A valine on an exposed strand edge marks this site on the bacterial epoxyqueuosine reductase QueH, offering both its backbone and its side chain to a 64-residue minibinder. All structures and outcomes here are computed, and none has been confirmed by experiment.

Target: MIAPNVNYDILFGKLVAEIEKSSQKSEYVHKKLLLHACCAPCSTYCLTQVLPHFEVTLYYANDNITDRDEWQKRLDQLVKLVGIVNEGKFDVQPVAPLRLVVRDFAPERFFATAKGLEQAPEGGARCDKCFRLRLGDTAEYAEQHGFDYFGTTLTVSPYKNSKLLNAVGEELATGNALWLPADFKKRDGYNKSVQLSEKYGLYRQHYCGCAFSKQNIRLAQN

Starting binder: MTSEERLEEALERLAEAVARYVPDPEAFGDVTYEDEDGRELVLRPSSPEGIAFLERVRRRAARR

This is the structural model for those sequences.
């Protein structure tokens, strides 16, 4: 359910403020966040916002990236970024080493989800199902591995609906792992992510990674 | 190729990326690779097994 007029960046800020108050206690243990990541550039700004407050694990789960070479190229760049963070060279210092979980290359799961939606416009019904697939995997992993929160870097994109992403995440939070409300495009987040990507020499892609976005294919009903 | 062989090969490619981009792999932190069935392999760069694995990957990369 999408609530009208919710500012998810304000909700994120309130959550972080409460975490910072709690962190002043000597017995404090940092909350564990599983953060879905599609690529290194989109993760840069998001990481500046979460690394000082959470024990972060990035979750690379992107069945929508249907070309194995592109999938691998984006993963390699994410490894580069994790290295920069853990070697102390990033703009903020993590409260715990940044970890990485990689879900296997499985484009068949995306094609199954996209069946019957091949001709949907970019940002339409197919992309909605794509988000549900990726965030569903994230929610499931977070619950199975005892994370306190799960979230996504996808809201940094000016081309993605942050209200929809937050609504999906809240819907998927059916267990102990809570959805991390956020809108990382706020406070100029997209431009900051571009600047950080240039600073660290990270590959910036020009499409979401799916076969239908790359080829602009409009398939006839069969 | 079996799902186990695919998973091991994927972990090797991930380790190659670590060797290429991370000067001190022991600082990298744990990396988990998960297949579609939920099976996992974990590279622990600070463990003896992880160090040996990364050294083998680095040696192969140096011969190329």
């Amino acid at each position: 359910m999408i609530a009208p007029n919710v500012n998810y960046d304000i909700l994120f800020g309130k959550l972080v403020a409460e975490i910072e108050k709690s962190s002043q206690k000597s017995e404090y243990v940092h909350k564990k966040l599983l953060l879905h990541a599609c690529c290194a550039p989109c993760s840069t700004y998001c990481l500046t916002q979460v690394l000082p407050h959470f024990e972060v694990t990035l979750y690379y789960a992107n069945d929508n990236i249907t070309d194995r070479d592109e999938w691998q190229k984006r993963l390699d760049q994410l490894v580069k970024l994790v290295g920069i963070v853990n070697e102390g060279k990033f703009d903020v210092q993590p409260v715990a080493p940044l970890r990485l979980v990689v879900r296997d290359f499985a484009p068949e799961r995306f094609f199954a989800t996209a069946k019957g939606l091949e001709q949907a416009p970019e940002g339409g019904a197919r992309c909605d199902k794509c988000f549900r697939l990726r965030l569903g995997d994230t929610a499931e992993y977070a619950e199975q591995h005892g994370f306190d929160y799960f979230g996504t870097t996808l809201t940094v994109s000016p081309y993605k609906n942050s209200k929809l992403l937050n609504a999906v995440g809240e819907e998927l939070a059916t267990g102990n792992a809570l959805w991390l409300p956020a809108d990382f495009k706020k406070r100029d987040g997209y431009n900051k992510s571009v600047q950080l990507s240039e600073k660290y020499g990270l590959y910036r892609q020009h499409y979401c990674g799916c076969a239908f976005s790359k080829q602009n294919i409009r398939l006839a009903q069969n | 190729m079996t799902s186990e062989e695919r998973l091991e090969e994927a972990l090797e490619r991930l380790a190659e990326a670590v060797a290429r981009y991370v000067p001190d792999p022991e600082a990298f932190g744990d990396v988990t690779y998960e297949d579609e069935d939920g099976r996992e392999l974990v590279l622990r760069p600070s463990s003896p097994e992880g160090i040996a694995f990364l050294e083998r990957v680095r040696r192969r990369a140096a011969r190329r």

That valine is target Val102. The binder's first strand pairs alongside it, while its first helix and the following loop cover the target helix bearing Val79. Each trial alters the parent sequence, the best binder so far.

Trial 1 changes valine 31 to alanine, giving a stronger predicted binder that becomes the parent sequence. This strand residue rests against target Leu100 as valine but only grazes it as alanine, and binder Leu14 leaves target Leu75. These losses do not explain the gain.

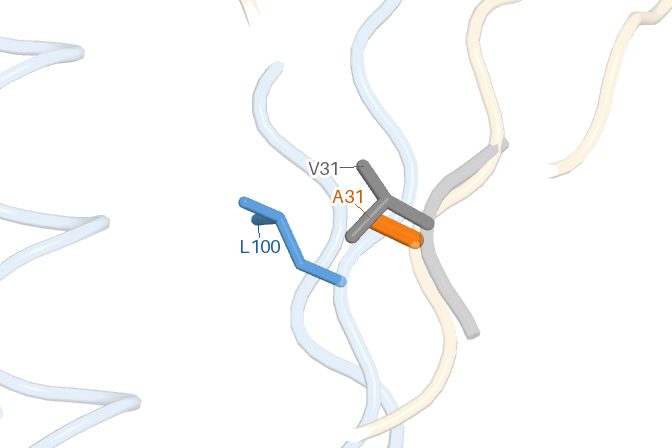
Valine 31 to alanine beside target Leu100, with the old side chain gray, the new one orange and target residues blue. Dashes in these pictures mark polar contacts in a single prediction; a bond that most other predictions lack is treated as absent in the text.

In trial 2, the verdict on phenylalanine 28 to serine is greatly reduced predicted binding. The loop phenylalanine covers target Val79, Val82 and Gly83, and its backbone hydrogen-bonds to target Asn86. The variant cannot be placed reliably, probably because a small polar group leaves this nonpolar patch bare.

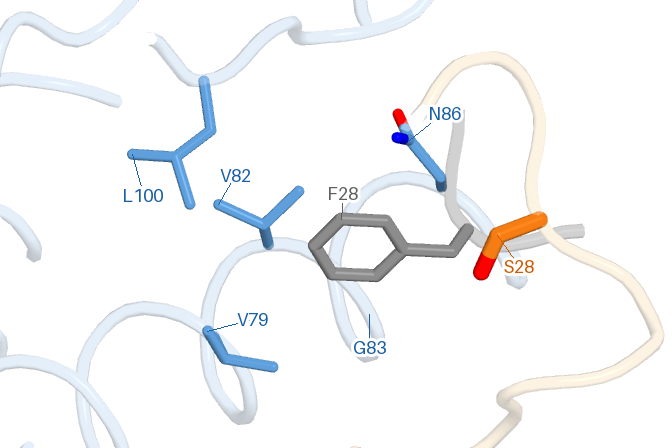
Phenylalanine 28 to serine, overlaid on the parent's pose, with target Val79, Val82, Gly83 and Asn86.

Trial 3, phenylalanine 28 to glutamine, is predicted to hinder binding severely. The binder adopts another pose, with the glutamine against target Tyr159. A longer polar side chain apparently cannot replace the ring either.

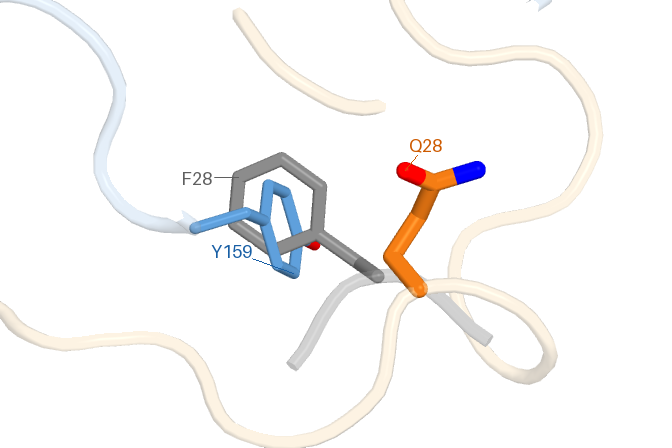
Phenylalanine 28 to glutamine near target Tyr159, with the old binder overlaid on the new pose.

Given alanine 27 to lysine and glutamate 34 to isoleucine in trial 4, predicted binding rises, and both are kept. The loop lysine lies against target Glu87, which alanine hardly reaches. On the strand, isoleucine gives up a hydrogen bond to target Tyr59 and a salt bridge to target Arg103, but keeps the backbone pairing and nestles among target Val101, Arg103 and Tyr141. A branched hydrophobic residue plausibly suits that surface, though neither change is tested alone.

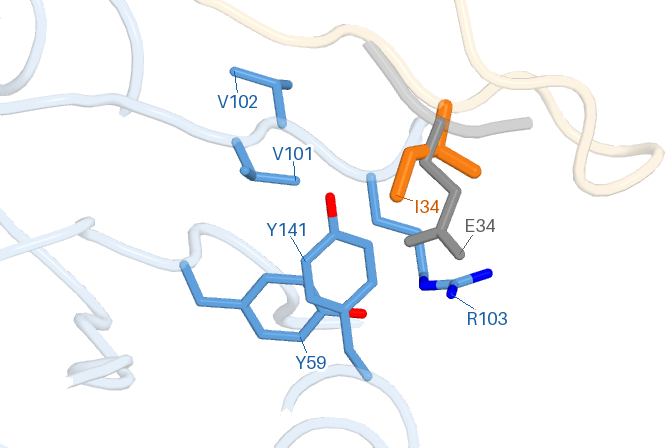
Glutamate 34 to isoleucine among target Tyr59, Val101, Arg103 and Tyr141.

The tyrosine 21 to glutamine variant of trial 5 shows much poorer predicted binding. From the first helix, tyrosine spans target Asp76 and Lys80, whereas glutamine reaches only the lysine. Binder Ala17 also loses target Val79, suggesting that the ring helps seat the helix.

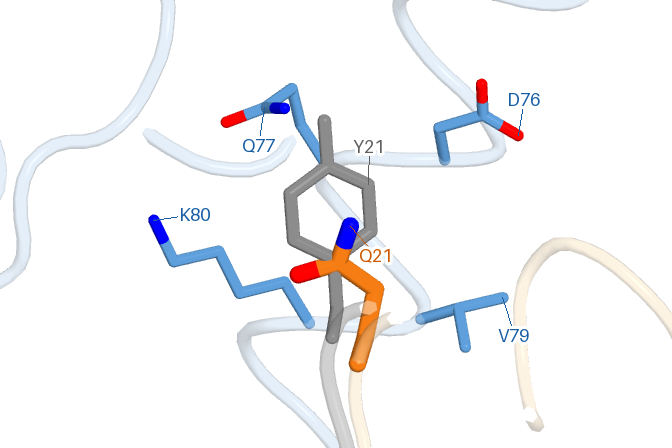
Tyrosine 21 to glutamine facing target Asp76, Gln77, Val79 and Lys80.

Trial 6, aspartate 30 to glutamate, yields a weaker predicted binder. This loop position keeps its backbone hydrogen bond with target Leu100 but loses both packing and a salt bridge with target Arg99, despite having the same charge.

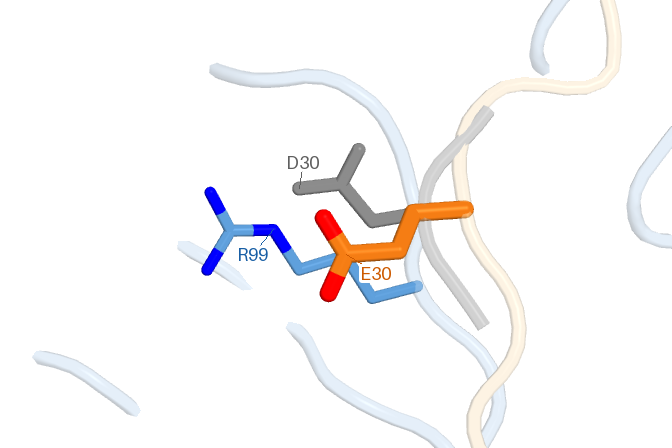
Aspartate 30 to glutamate beside target Arg99.

For glutamate 40 to tyrosine, trial 7, the computed verdict is sharply reduced binding. On the second strand, glutamate hydrogen-bonds to target His145. Tyrosine instead leans on target Tyr141 and His145 and bonds to target Gln144. The acid's interaction may matter more than the added surface.

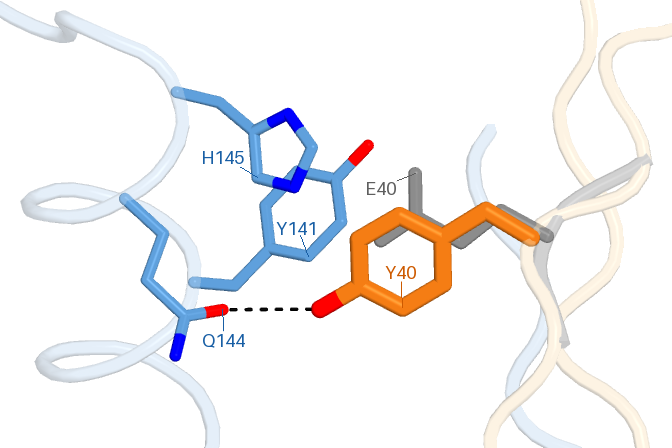
Glutamate 40 to tyrosine with target Tyr141, Gln144 and His145.

Trial 8 combines tyrosine 21 to glutamine with aspartate 30 to glutamate, which hinders modelled binding, though less than the glutamine alone. Glutamine now touches target Asp76, Val79 and Lys80, and glutamate retains the salt bridge to target Arg99. However, binder Arg13 and Ala17 lose their packing, again suggesting a poorly seated helix.

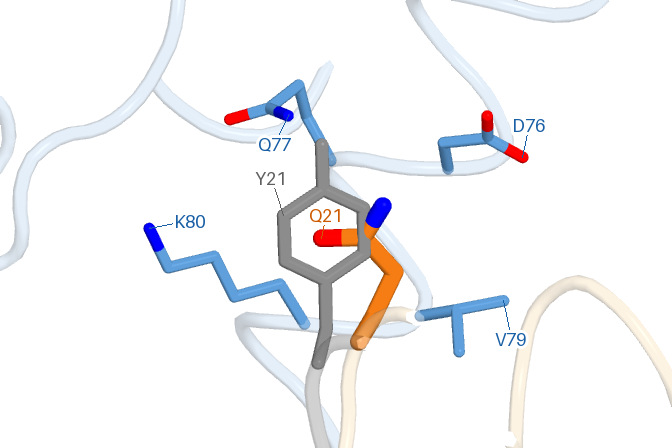
Tyrosine 21 to glutamine alongside target Asp76, Gln77, Val79 and Lys80.

With threonine 32 to methionine and isoleucine 34 to leucine in trial 9, predicted binding drops steeply. Both original residues pair with the target strand and touch its Val101, while the variant has no dependable pose. Losing two beta-branched residues may weaken the binder's strand, but their effects cannot be separated.

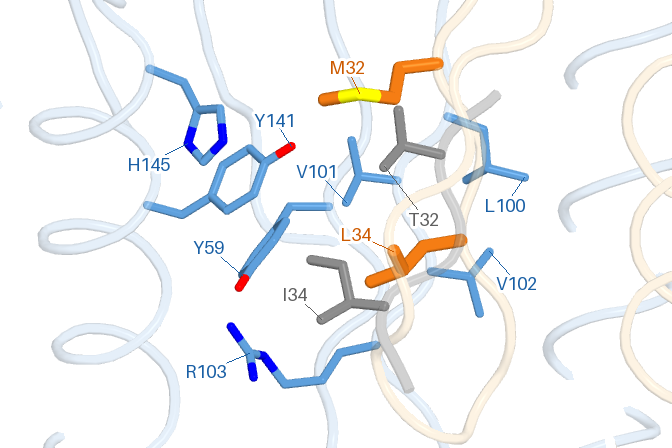
Threonine 32 to methionine and isoleucine 34 to leucine, overlaid on the parent's pose, along target Leu100 to Arg103.

Trial 10, valine 22 to isoleucine, shows poorer predicted binding. The larger loop residue keeps target Gly83 and adds target Glu87, but binder Arg13 leaves target Gln72 and binder Asp30 loses its salt bridge. The extra bulk may shift the binder.

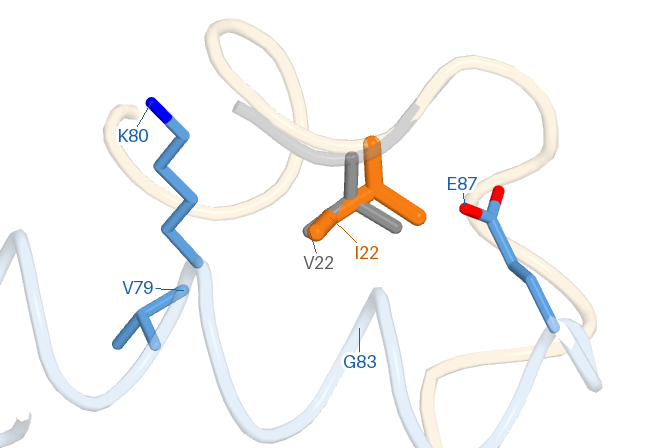
Valine 22 to isoleucine near target Val79, Lys80, Gly83 and Glu87.

Trial 11 pairs aspartate 30 to glutamate with arginine 60 to alanine, giving a stronger predicted binder, and both enter the parent sequence. Glutamate preserves aspartate's contacts with target Arg99 and Leu100. Binder Arg6 gains a salt bridge to target Asp104, while nearing the like-charged target Arg68. Position 60, on the second helix, has no lasting target contact either way. Comparison with trial 6 suggests that the alanine helps indirectly, at least alongside this glutamate.

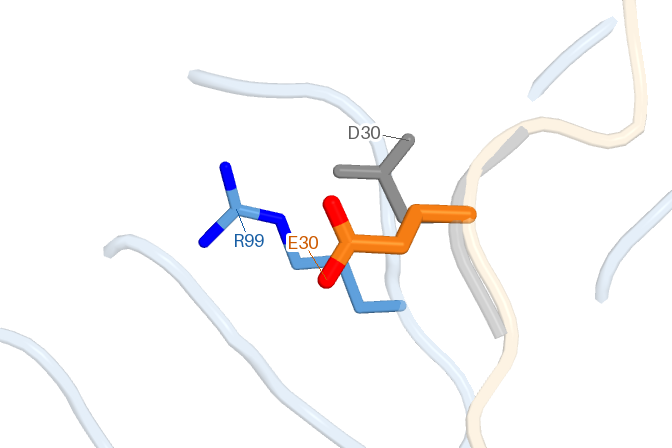
Aspartate 30 to glutamate next to target Arg99.

The verdict on trial 12, lysine 27 to arginine with glycine 29 to methionine, is reduced predicted binding. Arginine adds hydrogen bonds to target Asn86 and methionine reaches target Pro97, but binder Arg6 loses its salt bridge and binder Val18 leaves target Val79. The loop's new contacts may come at the helix's expense.

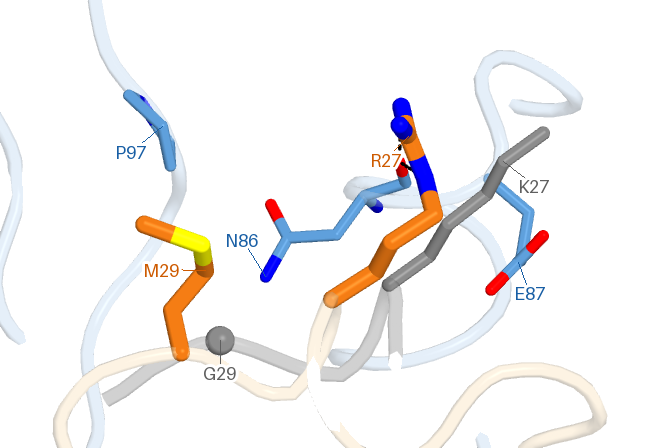
Lysine 27 to arginine and glycine 29 to methionine with target Asn86, Glu87 and Pro97.

In trial 13, aspartate 35 to phenylalanine is predicted to be binding-neutral and is not kept. Either strand residue only brushes target Asp104, so the ring seems to find little to cover.

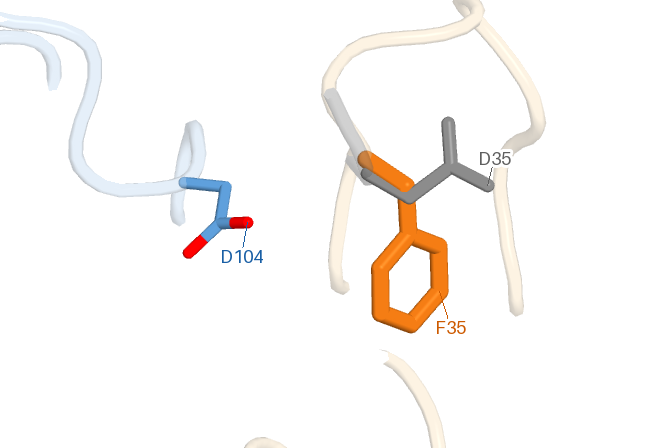
Aspartate 35 to phenylalanine near target Asp104.

Given threonine 32 to histidine and tyrosine 33 to histidine in trial 14, modelled binding stays level, and the parent sequence stands. Binder His32 keeps the strand pairing and adds a hydrogen bond to target Tyr141. Binder His33 still touches target Asp104 but loses tyrosine's hydrogen bond to it and its contact with target Val102. Gains and losses may cancel.

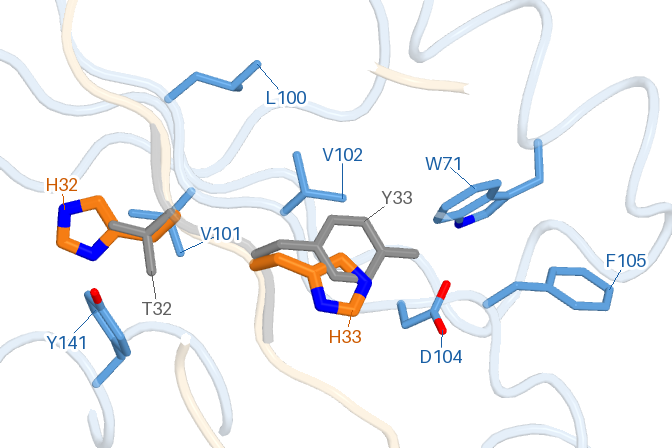
Threonine 32 to histidine and tyrosine 33 to histidine with target Val101, Val102, Asp104 and Tyr141.

Trial 15, lysine 27 to methionine with aspartate 35 to asparagine, shows essentially unchanged predicted binding, and neither is kept. Methionine lies against target Glu87 as lysine does, and asparagine still skims target Asp104. A positive charge at binder position 27 therefore seems dispensable.

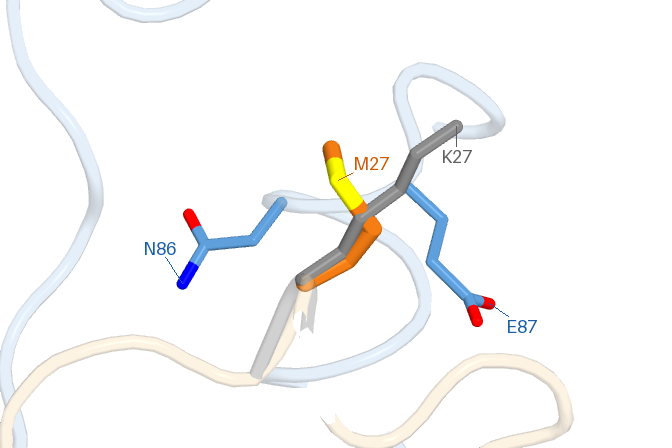
Lysine 27 to methionine beside target Asn86 and Glu87.

Arginine 13 to alanine, trial 16, gives a binder predicted to be neither stronger nor weaker, so arginine stays. Shortening this helix residue nearly removes its contact with target Gln72, which apparently contributes little by itself.

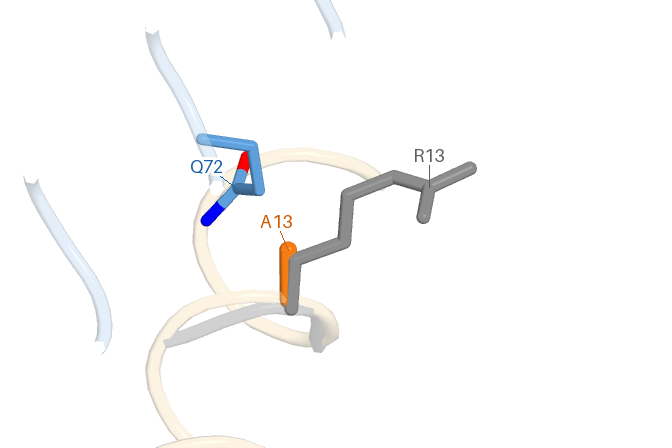
Arginine 13 to alanine opposite target Gln72.

In trial 17, the computed verdict on phenylalanine 28 to methionine is greatly reduced binding. Methionine keeps the contacts with target Val79, Val82 and Asn86, although binder Arg6 loses its salt bridge and binder Glu40 its packing against target His145. Together with serine and glutamine, this suggests that the ring's shape matters beyond its nonpolar character.

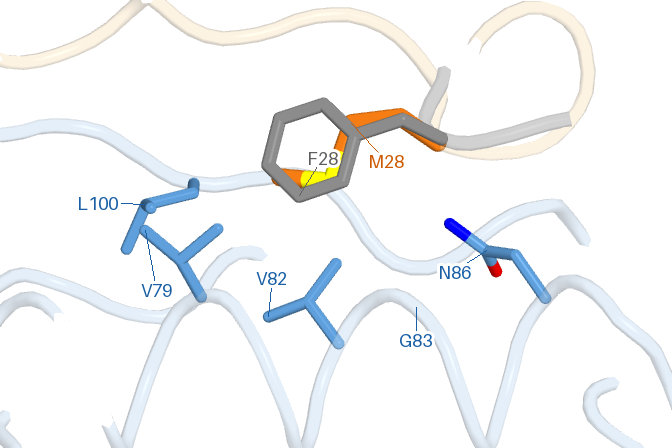
Phenylalanine 28 to methionine among target Val79, Val82, Asn86 and Leu100.

Trial 18, valine 22 to glutamine with glutamate 40 to methionine, is predicted to hinder binding severely. The original residues meet target Gly83 and His145, respectively, and the variant finds no reliable placement. Either change could be responsible.

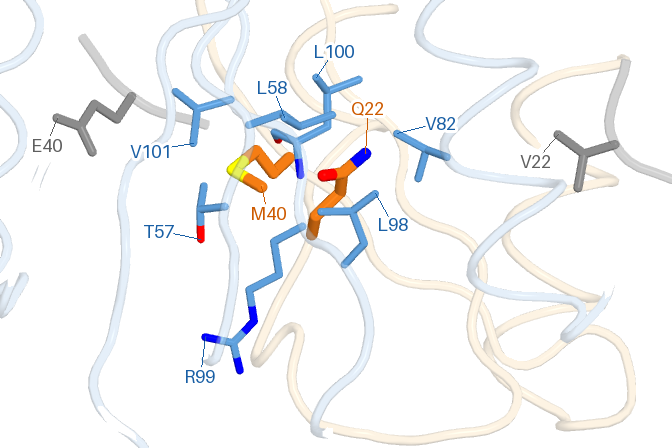
Valine 22 to glutamine and glutamate 40 to methionine, overlaid on the parent's pose, with target Val82 and Leu98 to Val101.

The best design comes from trial 11 and is predicted to bind far better than the start. It carries alanine 27 to lysine, aspartate 30 to glutamate, valine 31 to alanine, glutamate 34 to isoleucine and arginine 60 to alanine.

Final binder: MTSEERLEEALERLAEAVARYVPDPEKFGEATYIDEDGRELVLRPSSPEGIAFLERVRRAAARR

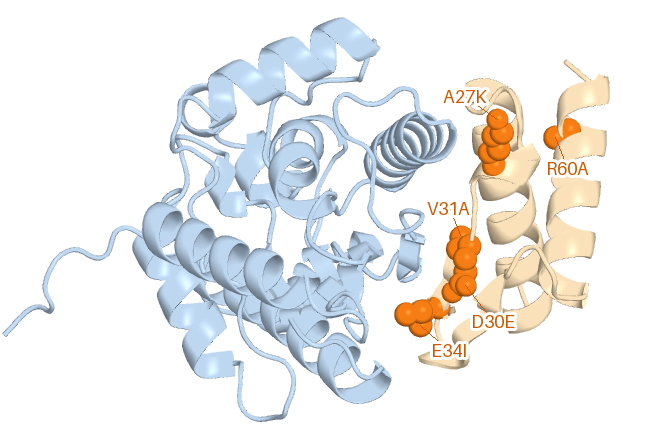
The final complex, with the target pale blue, the binder pale orange and side chains that differ from the start as orange spheres.

The predictions favor a binder that holds both the target's helix and its strand edge. Against the helix, they favor aromatic rings at binder positions 21 and 28 and a compact valine at 22. Along the strand, they favor backbone pairing through binder positions 30, 32 and 34, with an acid at 30 that reaches target Arg99, a small residue at 31 and, tentatively, isoleucine at 34. Binder position 40 fares best as glutamate facing target His145, while positions 13, 27 and 35 appear more tolerant. The predictions argue against replacing either ring with a flexible or polar side chain, and against adding bulk at 22 or 40, even when it brings new contacts.